Biochemist: The target is an anti-sigma factor antagonist from Planctomycetota: MTTDSLYVTREVGDVTVVSFQQSQILDAMTIERMGTTLKALIEGKANGRFVFDFSHVTYMSSSALGMLIGLQRRILQEQAQLKLCGVRDDIMEVFRITKLDTVFDIYKDIRATTEAFRKNL

The starting nanobody, numbered sequentially along its chain: QVQLVESGGGLVQAGGSLRLSCAASGYTFTDYNYGWYRQAPGKERELVAGIITGIDNTYYADSVKGRFTISRDNAKNTVYLQMNSLKPEDTAVYYCAAGPLKATVFKYWGQGTQVTVSS

Backbone model:
């Protein structure tokens, strides 16, 4: 399974946008590979600006949420910035119940995240 | 306005322990994330440890992992750094830092406390 089947990346100015391609983020091996490769991406761009786009994602397992927490820890360690967007209402409810809505900076879509970065928000 | 005051620094022999405290005031303590940074002479300030308050999750620089523990006491509005198995390379000024829950960059800083580890 190539990284492109898990997510695609593109640069918008100085922002790295990661768009998840899998609608259901469930499988333990997939989650581990996703976490490992995204951690390497974050490490490769110290003080980087990242957007994770969930607009294609309809379900996330508890393991996938754990992966996101691990990536946020790495973001903080690298003094980078991470914004999320495109999180469905039902997934947002899971974020709220688990208090991840207090951890992540979440926007409607990619445009809102890049505008927030441009305003140095 | 957020105010942070560090204490507990001092001189200690290698292999010893110290506990740093950071008294926080001027805001609701649980609305902020906290971290400890250090700066040795001639070096850049570096992360030591942090707390993601909303999920009570901690993280550490590789150089201190397994030796240092960050913790907090919400009743005392205080953040701690327990430093064990201290090494001369841990010698630095240690700074407490705070930022809003969703921010990934700390905005508020204490004035620091000196930790000196002798061989």
């Amino acid at each position: 399974m190539t990284t492109d089947s898990l997510y695609v990346t593109r640069e918008v100015g100085d922002v790295t946008v990661v768009s998840f391609q899998q609608s259901q983020i469930l499988d333990a091996m997939t989650i581990e590979r996703m976490g490992t490769t995204l951690k390497a991406l974050i490490e490769g761009k110290a003080n980087g600006r990242f957007v994770f786009d969930f607009s294609h994602v309809t379900y996330m397992s508890s393991s996938a949420l754990g992966m996101l927490i691990g990536l946020q820890r790495r973001i903080l360690q690298e003094q980078a910035q991470l914004k999320l967007c495109g999180v469905r209402d039902d997934i947002m409810e899971v974020f709220r119940i688990t208090k991840l809505d207090t951890v992540f900076d979440i926007y409607k879509d990619i445009r809102a995240t890049t505008e927030a970065f441009r305003k140095n928000l | 306005q957020v105010q942070l005051v560090e204490s507990g620094g001092g001189l200690v022999q290698a292999g010893g322990s110290l506990r740093l405290s950071c008294a926080a005031s001027g805001y609701t303590f649980t609305d902020y994330n906290y971290g400890w940074y250090r700066q040795a002479p001639g070096k850049e300030r570096e992360l030591v440890a942090g707390i993601i308050t909303g999920i009570d999750n901690t993280y550490y620089a590789d150089s201190v992992k397994g030796r240092f523990t960050i913790s907090r006491d919400n009743a005392k509005n205080t953040v701690y750094l327990q430093m064990n198995s201290l090494k001369p390379e841990d010698t630095a000024v240690y700074y407490c830092a705070a930022g809003p829950l969703k921010a990934t960059v700390f905005k508020y800083w204490g004035q620091g406390t000196q930790v000196t580890v002798s061989s």

Structural biologist: All structures and binding outcomes here are computed, not measured.

Biochemist: Thr104 in the binder's CDR3 rests against target Ile75 and Leu76 and hydrogen-bonds to the Ala80 backbone. Does Thr104Trp damage the interface?

Structural biologist: Yes, predicted binding suffers badly, and no reliable pose emerges. The indole is probably too bulky here, and threonine's hydroxyl is gone.

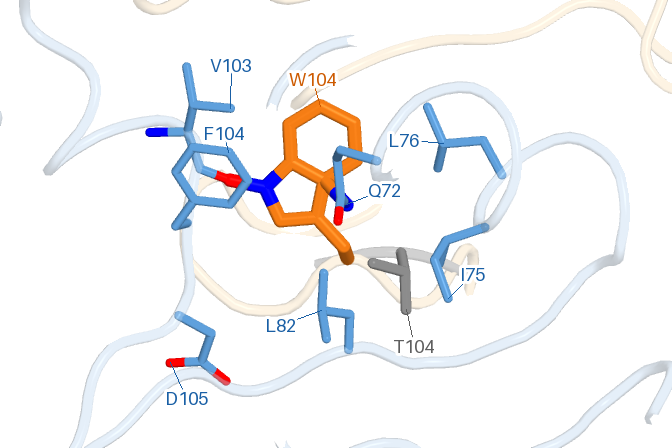
Thr104Trp near target Ile75 and Leu76, with the old side chain gray, the new one orange and target residues blue. In every panel, a dashed line is a polar contact in that particular model; only those that persist from model to model count as bonds in the text.

Biochemist: In CDR2, Gly54 grazes target Lys99 and Thr102, while Tyr59 lies against target Arg73, Leu76 and Gln77. What does Gly54Leu + Tyr59Leu do?

Structural biologist: It weakens predicted binding sharply, leaving the placement uncertain. Crowding at 54 or losing the broad ring at 59 could each explain that.

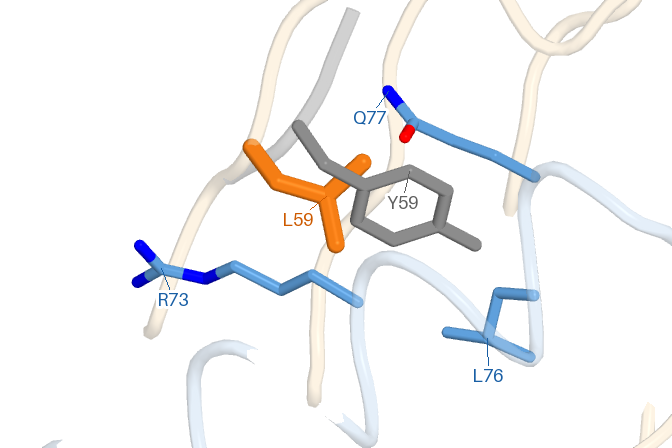
Tyr59Leu with target Arg73, Leu76 and Gln77.

Biochemist: Does Gly54Asp alone, beside the same target Lys99 and Thr102, make a better or worse binder?

Structural biologist: A much worse one in the prediction, without a dependable pose. Despite the nearby lysine, this spot may lack room for a carboxylate and its surrounding water.

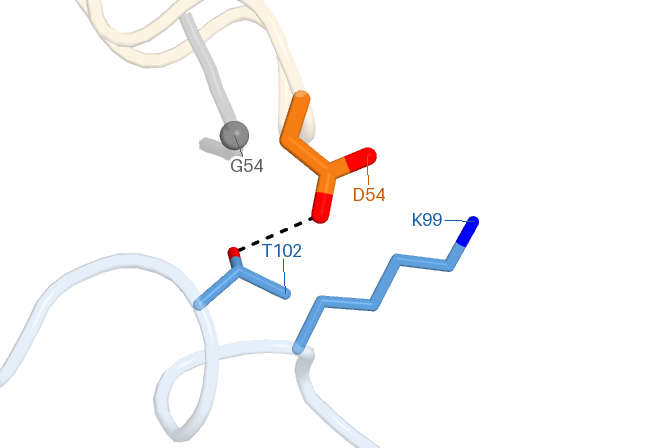
Gly54Asp with target Lys99 and Thr102.

Biochemist: Gly99 in CDR3 has no lasting contact with the target. How does Gly99Ala change binding?

Structural biologist: It boosts predicted binding and enters the baseline. Alanine makes no steady contact either, so contacts don't explain the gain. It may help by making the loop less flexible.

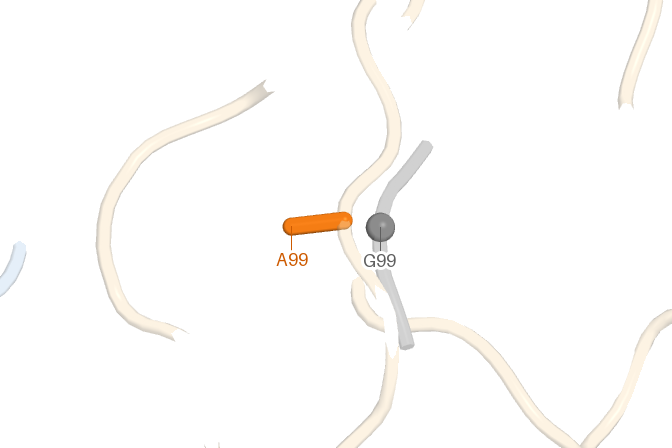
Gly99Ala, with no target residue close enough to draw.

Biochemist: CDR2's Ile52 touches target Leu76 and Val103, and Tyr59 covers the helix around Leu76. What happens to affinity with Ile52Ser + Tyr59Asn?

Structural biologist: Predicted affinity falls steeply, and no convincing complex forms. Two small polar residues probably leave that hydrophobic surface poorly covered, though their effects can't be separated.

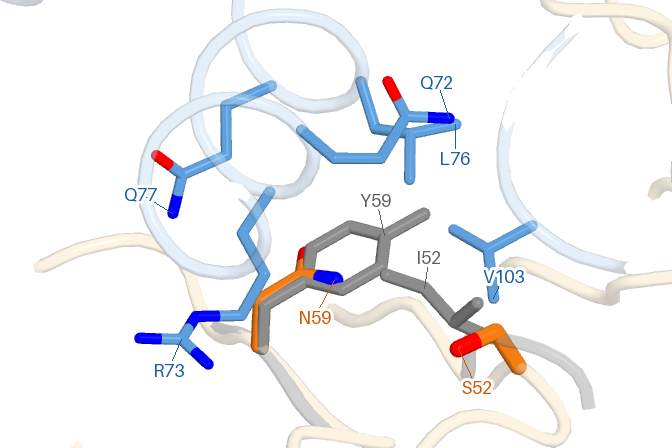
Ile52Ser + Tyr59Asn laid onto the earlier pose, with target Arg73, Leu76, Gln77 and Val103.

Biochemist: Asn57 in CDR2 hydrogen-bonds to target Arg73. Does Asn57Phe outperform the baseline?

Structural biologist: No, it is predicted to underperform by far. The ring meets target Ile69, Arg73 and Leu76, binder Thr58's backbone bonds to Arg73, and binder Asp62 pairs with target Arg74. However, binder Ile55 loses target Ile69 and Leu100, and binder Lys102 loses target Thr102. The ring seems to displace more valuable packing.

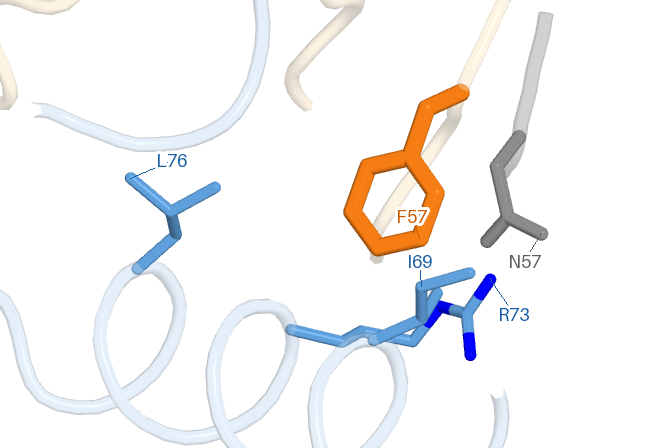
Asn57Phe with target Ile69, Arg73 and Leu76.

Biochemist: In CDR3, Lys102 lies along target Thr102, Val103, Phe104 and Asp105, and Val105 touches target Gln81. Does Lys102Arg + Val105Ile harm the interface?

Structural biologist: No, predicted binding benefits, and both swaps join the baseline. Arg102 keeps that packing and adds hydrogen bonds to the target backbone at Asp101 and Thr102, the latter through its own backbone. Ile105 reaches target Gln79 as well as Gln81. Either extension could be responsible.

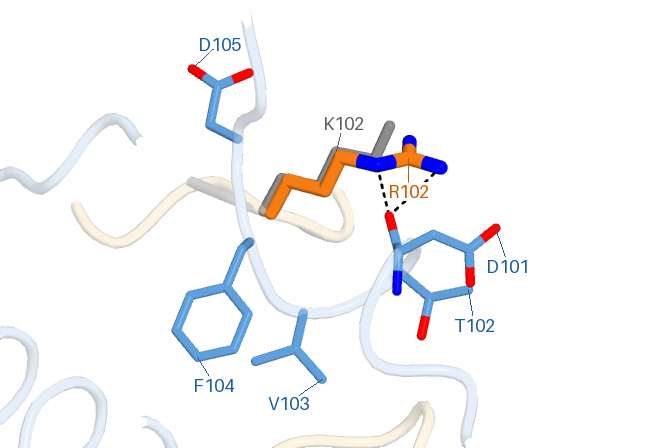
Lys102Arg with the target stretch from Asp101 to Asp105.

Biochemist: CDR2's Thr58 brushes target Arg73, and Thr104 holds target Ile75, Leu76 and Ala80. What does Thr58Lys + Thr104Gln do?

Structural biologist: It weakens modelled binding. Lys58 still only brushes Arg73. Gln104 touches target Leu76 and Gln81 and bonds to the Leu82 backbone instead of Ala80's. Binder Tyr37 and Ile105 lose target Gln79, and Arg102 loses target Val103. The longer glutamine may shift the loop, but it isn't tested alone.

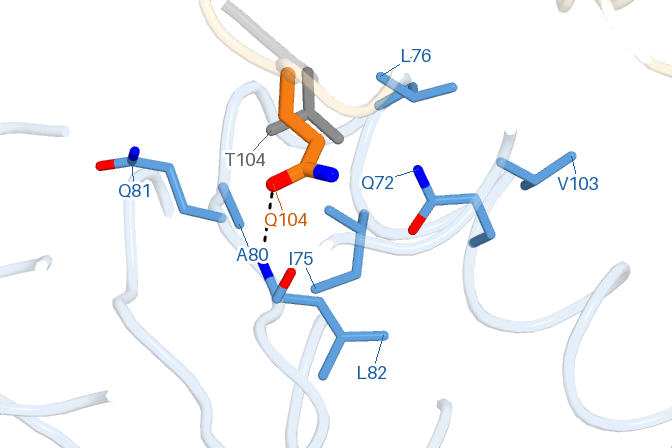
Thr104Gln with target Ile75, Leu76, Ala80, Gln81 and Leu82.

Biochemist: Gly54 skims target Lys99 and Thr102, and Arg102 bonds to the target backbone. Is Gly54Tyr + Arg102Lys a better or worse binder?

Structural biologist: Far worse, as computed. Tyr54 presses against Lys99 and Thr102, while Lys102 retains most of arginine's packing but neither hydrogen bond. Lysine was tolerated earlier, so I suspect bulk at 54 adds to the cost.

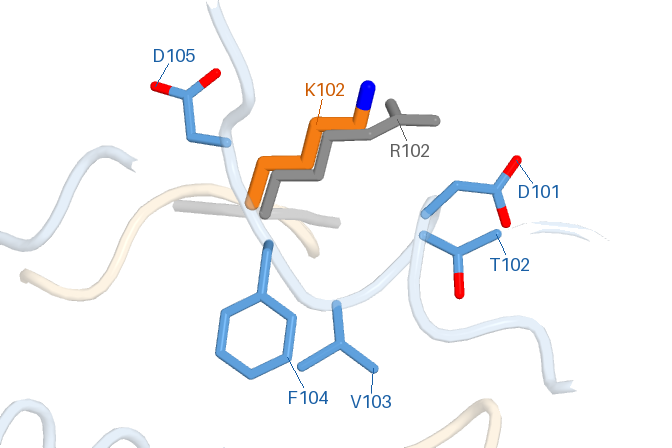
Arg102Lys with target residues Asp101 through Asp105.

Biochemist: Asp31 in CDR1 makes no persistent target contact. How does Asp31Arg change binding?

Structural biologist: It leaves predicted binding about as is, and the baseline stands. Arg31 finds no regular partner either, which probably explains why reversing the charge matters little. Binder Arg102 loses target Val103 at no evident cost.

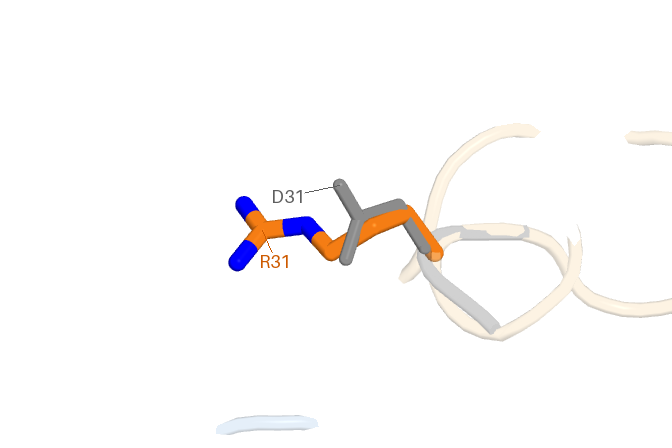
Asp31Arg, with no target residue near enough to show.

Biochemist: Take the same Gly54 by target Lys99 and Arg102 along target Asp101 to Asp105. How does affinity respond to Gly54Ser + Arg102His?

Structural biologist: Predicted affinity plunges, and the pose becomes unreliable. Histidine lacks arginine's reach and is mostly neutral, while serine puts a polar group in a seemingly tight spot. Either could be at fault.

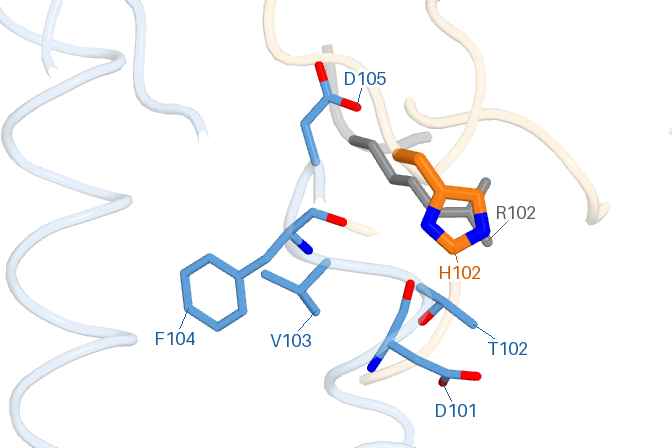
Arg102His with target Asp101, Thr102, Val103, Phe104 and Asp105.

Biochemist: Does Thr104Arg, replacing the threonine against target Ile75, Leu76 and Ala80, beat the baseline?

Structural biologist: No, its predicted binding is far poorer. Arg104 abandons those partners for target Leu121. Again binder Tyr37 and Ile105 lose target Gln79, and Arg102 loses target Val103. With tryptophan and glutamine, this suggests a pocket sized for a short side chain.

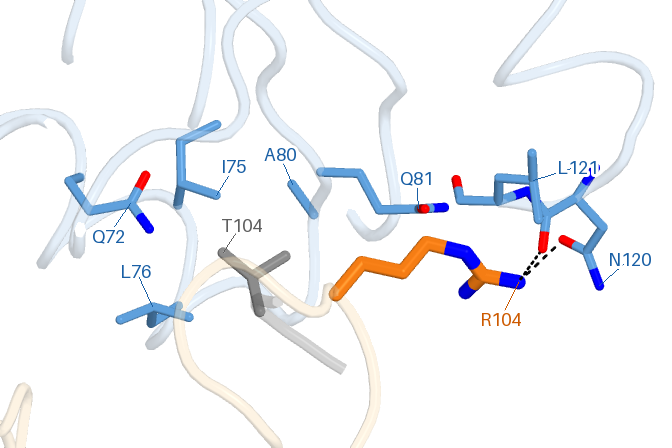
Thr104Arg with target Ile75, Leu76, Ala80 and Leu121.

Biochemist: CDR2's Ile55 nestles among target Ile69, Lys99, Leu100 and Val103, and CDR3's Leu101 just touches target Thr102. Does Ile55Leu + Leu101Val hurt the interface?

Structural biologist: Yes, predicted binding suffers severely, with no trustworthy pose. Both swaps stay hydrophobic but move a branch point, so shape may matter at either position.

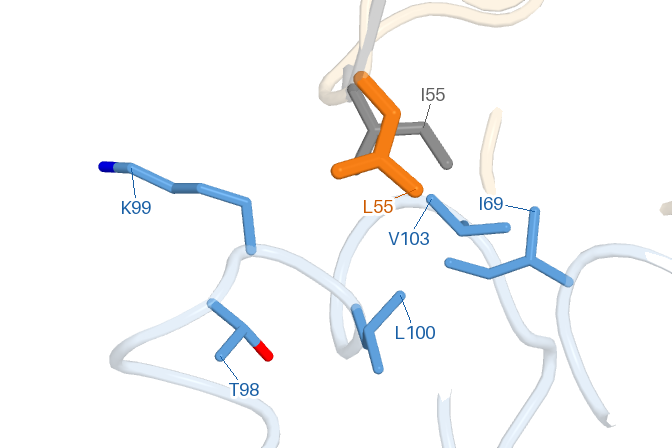
Ile55Leu with target Ile69, Lys99, Leu100 and Val103.

Biochemist: What does Leu101Glu do alone, given leucine's light touch on target Thr102?

Structural biologist: It greatly weakens predicted binding, and no pose is well supported. So slight a contact doesn't explain that. Leucine may support the loop's shape, or the charge may be unwelcome.

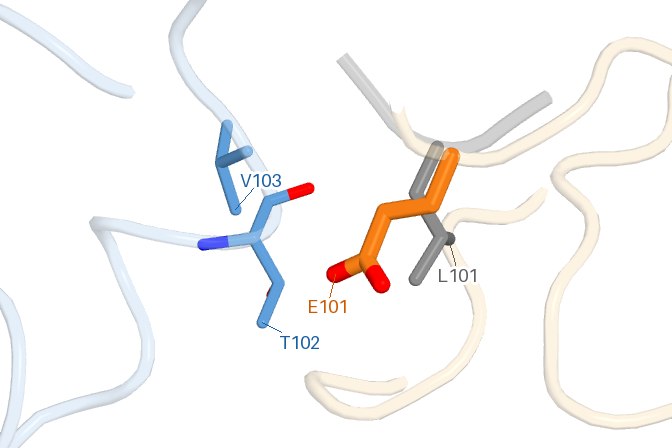
Leu101Glu laid onto the earlier pose, with target Thr102 and Val103.

Biochemist: Asn57 bonds to target Arg73, and Arg102 to the target backbone at Asp101 and Thr102. Does Asn57Trp + Arg102Tyr make a better or worse binder?

Structural biologist: A far worse one by prediction, in a different pose. Trp57 meets target Ile69, Leu100 and Val103 and bonds to the Thr98 backbone. Tyr102 moves to the target's Tyr59, Met60, Asp90, Ile91 and Val94, bonding to Met60's backbone. The new rings apparently don't make up for the original polar anchors.

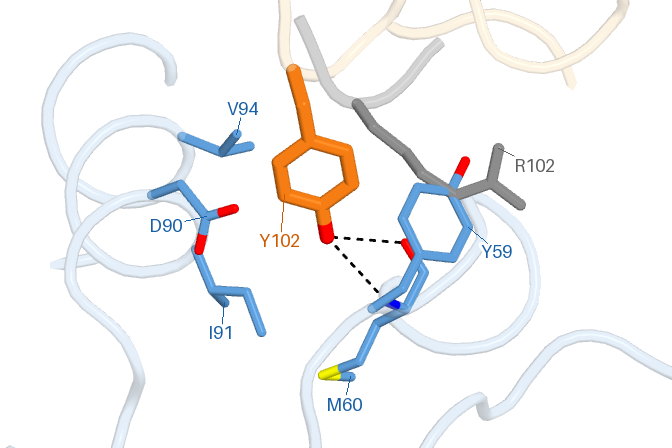
Arg102Tyr with the old binder laid onto the new pose, beside target Tyr59, Met60, Asp90, Ile91 and Val94.

Biochemist: Gly54 sits lightly by target Lys99 and Thr102, and Asn57 bonds to target Arg73. How does Gly54Ala + Asn57Asp change binding?

Structural biologist: It boosts predicted binding, and both swaps enter the baseline. Asp57 forms a salt bridge with Arg73, adding charge without bulk. Ala54 grazes glycine's partners plus target Val103, which Arg102 releases. The salt bridge is a plausible cause, but neither swap is isolated.

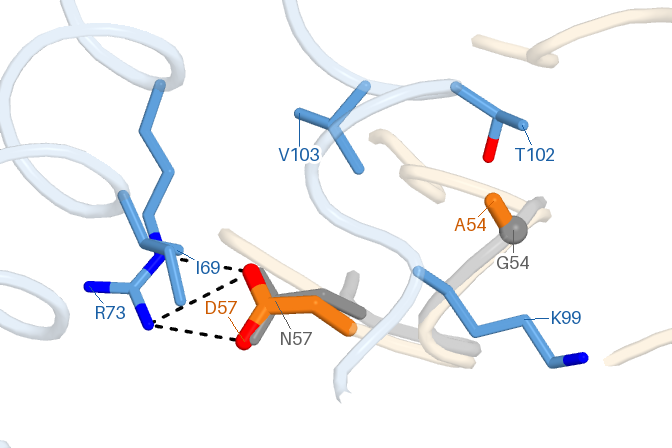
Gly54Ala + Asn57Asp with target Ile69, Arg73, Lys99, Thr102 and Val103.

Biochemist: Ile105 leans on target Gln79 and Gln81. What happens to affinity with Ile105Lys?

Structural biologist: Predicted affinity falls. Lysine keeps Gln81 but loses Gln79, suggesting that a compact, branched side chain fills this space better than a flexible, charged one.

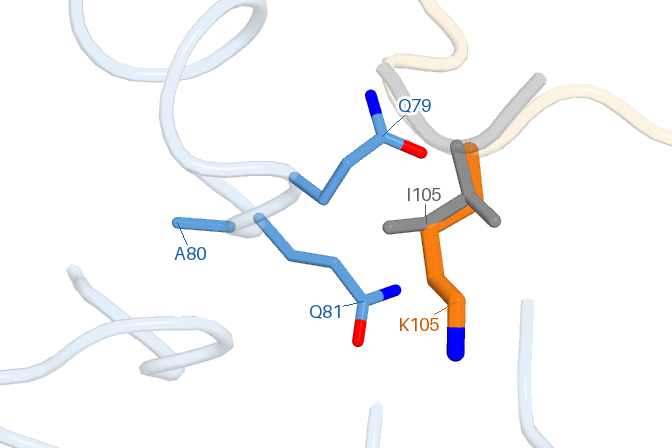
Ile105Lys with target Gln79, Ala80 and Gln81.

Biochemist: Tyr59 spans target Arg73, Leu76 and Gln77, and Ile105 spans target Gln79 and Gln81. Does Tyr59Glu + Ile105Arg outperform the baseline?

Structural biologist: No, it falls far short in the prediction. Glu59 still touches Arg73 and Gln77, hydrogen-bonding to the latter, but leaves Leu76. Arg105 touches Gln81 and bonds to the target backbone at Asn47 and Gln79. These bonds probably can't repay the lost hydrophobic packing, though each swap's share is unknown.

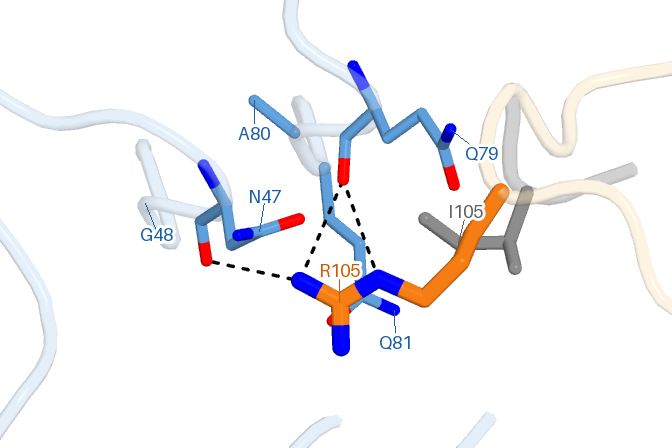
Ile105Arg with target Asn47, Gln79 and Gln81.

Biochemist: Which design comes out best overall?

Structural biologist: The one carrying Gly54Ala + Asn57Asp + Gly99Ala + Lys102Arg + Val105Ile, predicted to bind far better than the start, with a confidently modelled interface: QVQLVESGGGLVQAGGSLRLSCAASGYTFTDYNYGWYRQAPGKERELVAGIITAIDDTYYADSVKGRFTISRDNAKNTVYLQMNSLKPEDTAVYYCAAAPLRATIFKYWGQGTQVTVSS

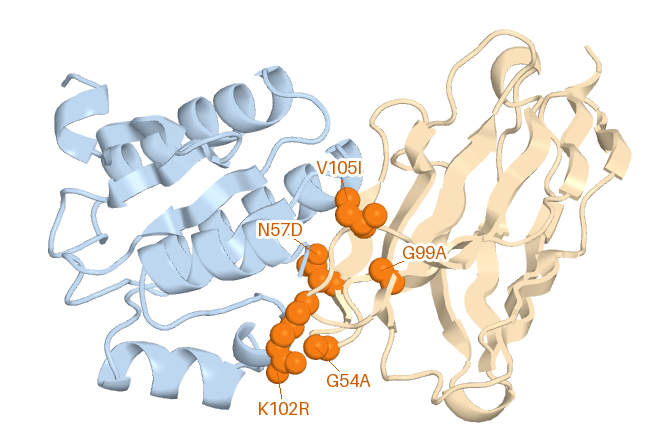
The final complex, target pale blue and binder pale orange, with side chains that differ from the start as orange spheres.

Biochemist: What does this target want from a binder?

Structural biologist: The predictions favor close hydrophobic cover of its helices. Binder Ile52, Tyr59, Thr104 and Phe106 surround target Leu76, Ile55 fits against target Ile69, Leu100 and Val103, and framework Leu47 meets target Gln77.

Around that core, they favor a small acid at binder position 57 for target Arg73, and arginine at 102 for the target backbone near Asp101. Binder 104 suits a short threonine that bonds to target Ala80, and 105 a branched hydrophobic residue beside target Gln79, which binder Tyr37 and the backbones of Thr104 and Phe106 also hold. Away from the main contacts, the binder does best with alanine at 99 and leucine kept at 101.

They disfavor anything beyond alanine at 54, aromatic rings at 57, long or bulky residues at 104, and charge at 101 or 105. Every variant lacking Tyr59 or either CDR2 isoleucine also fares poorly, although these lessons, like several others, rest on paired swaps.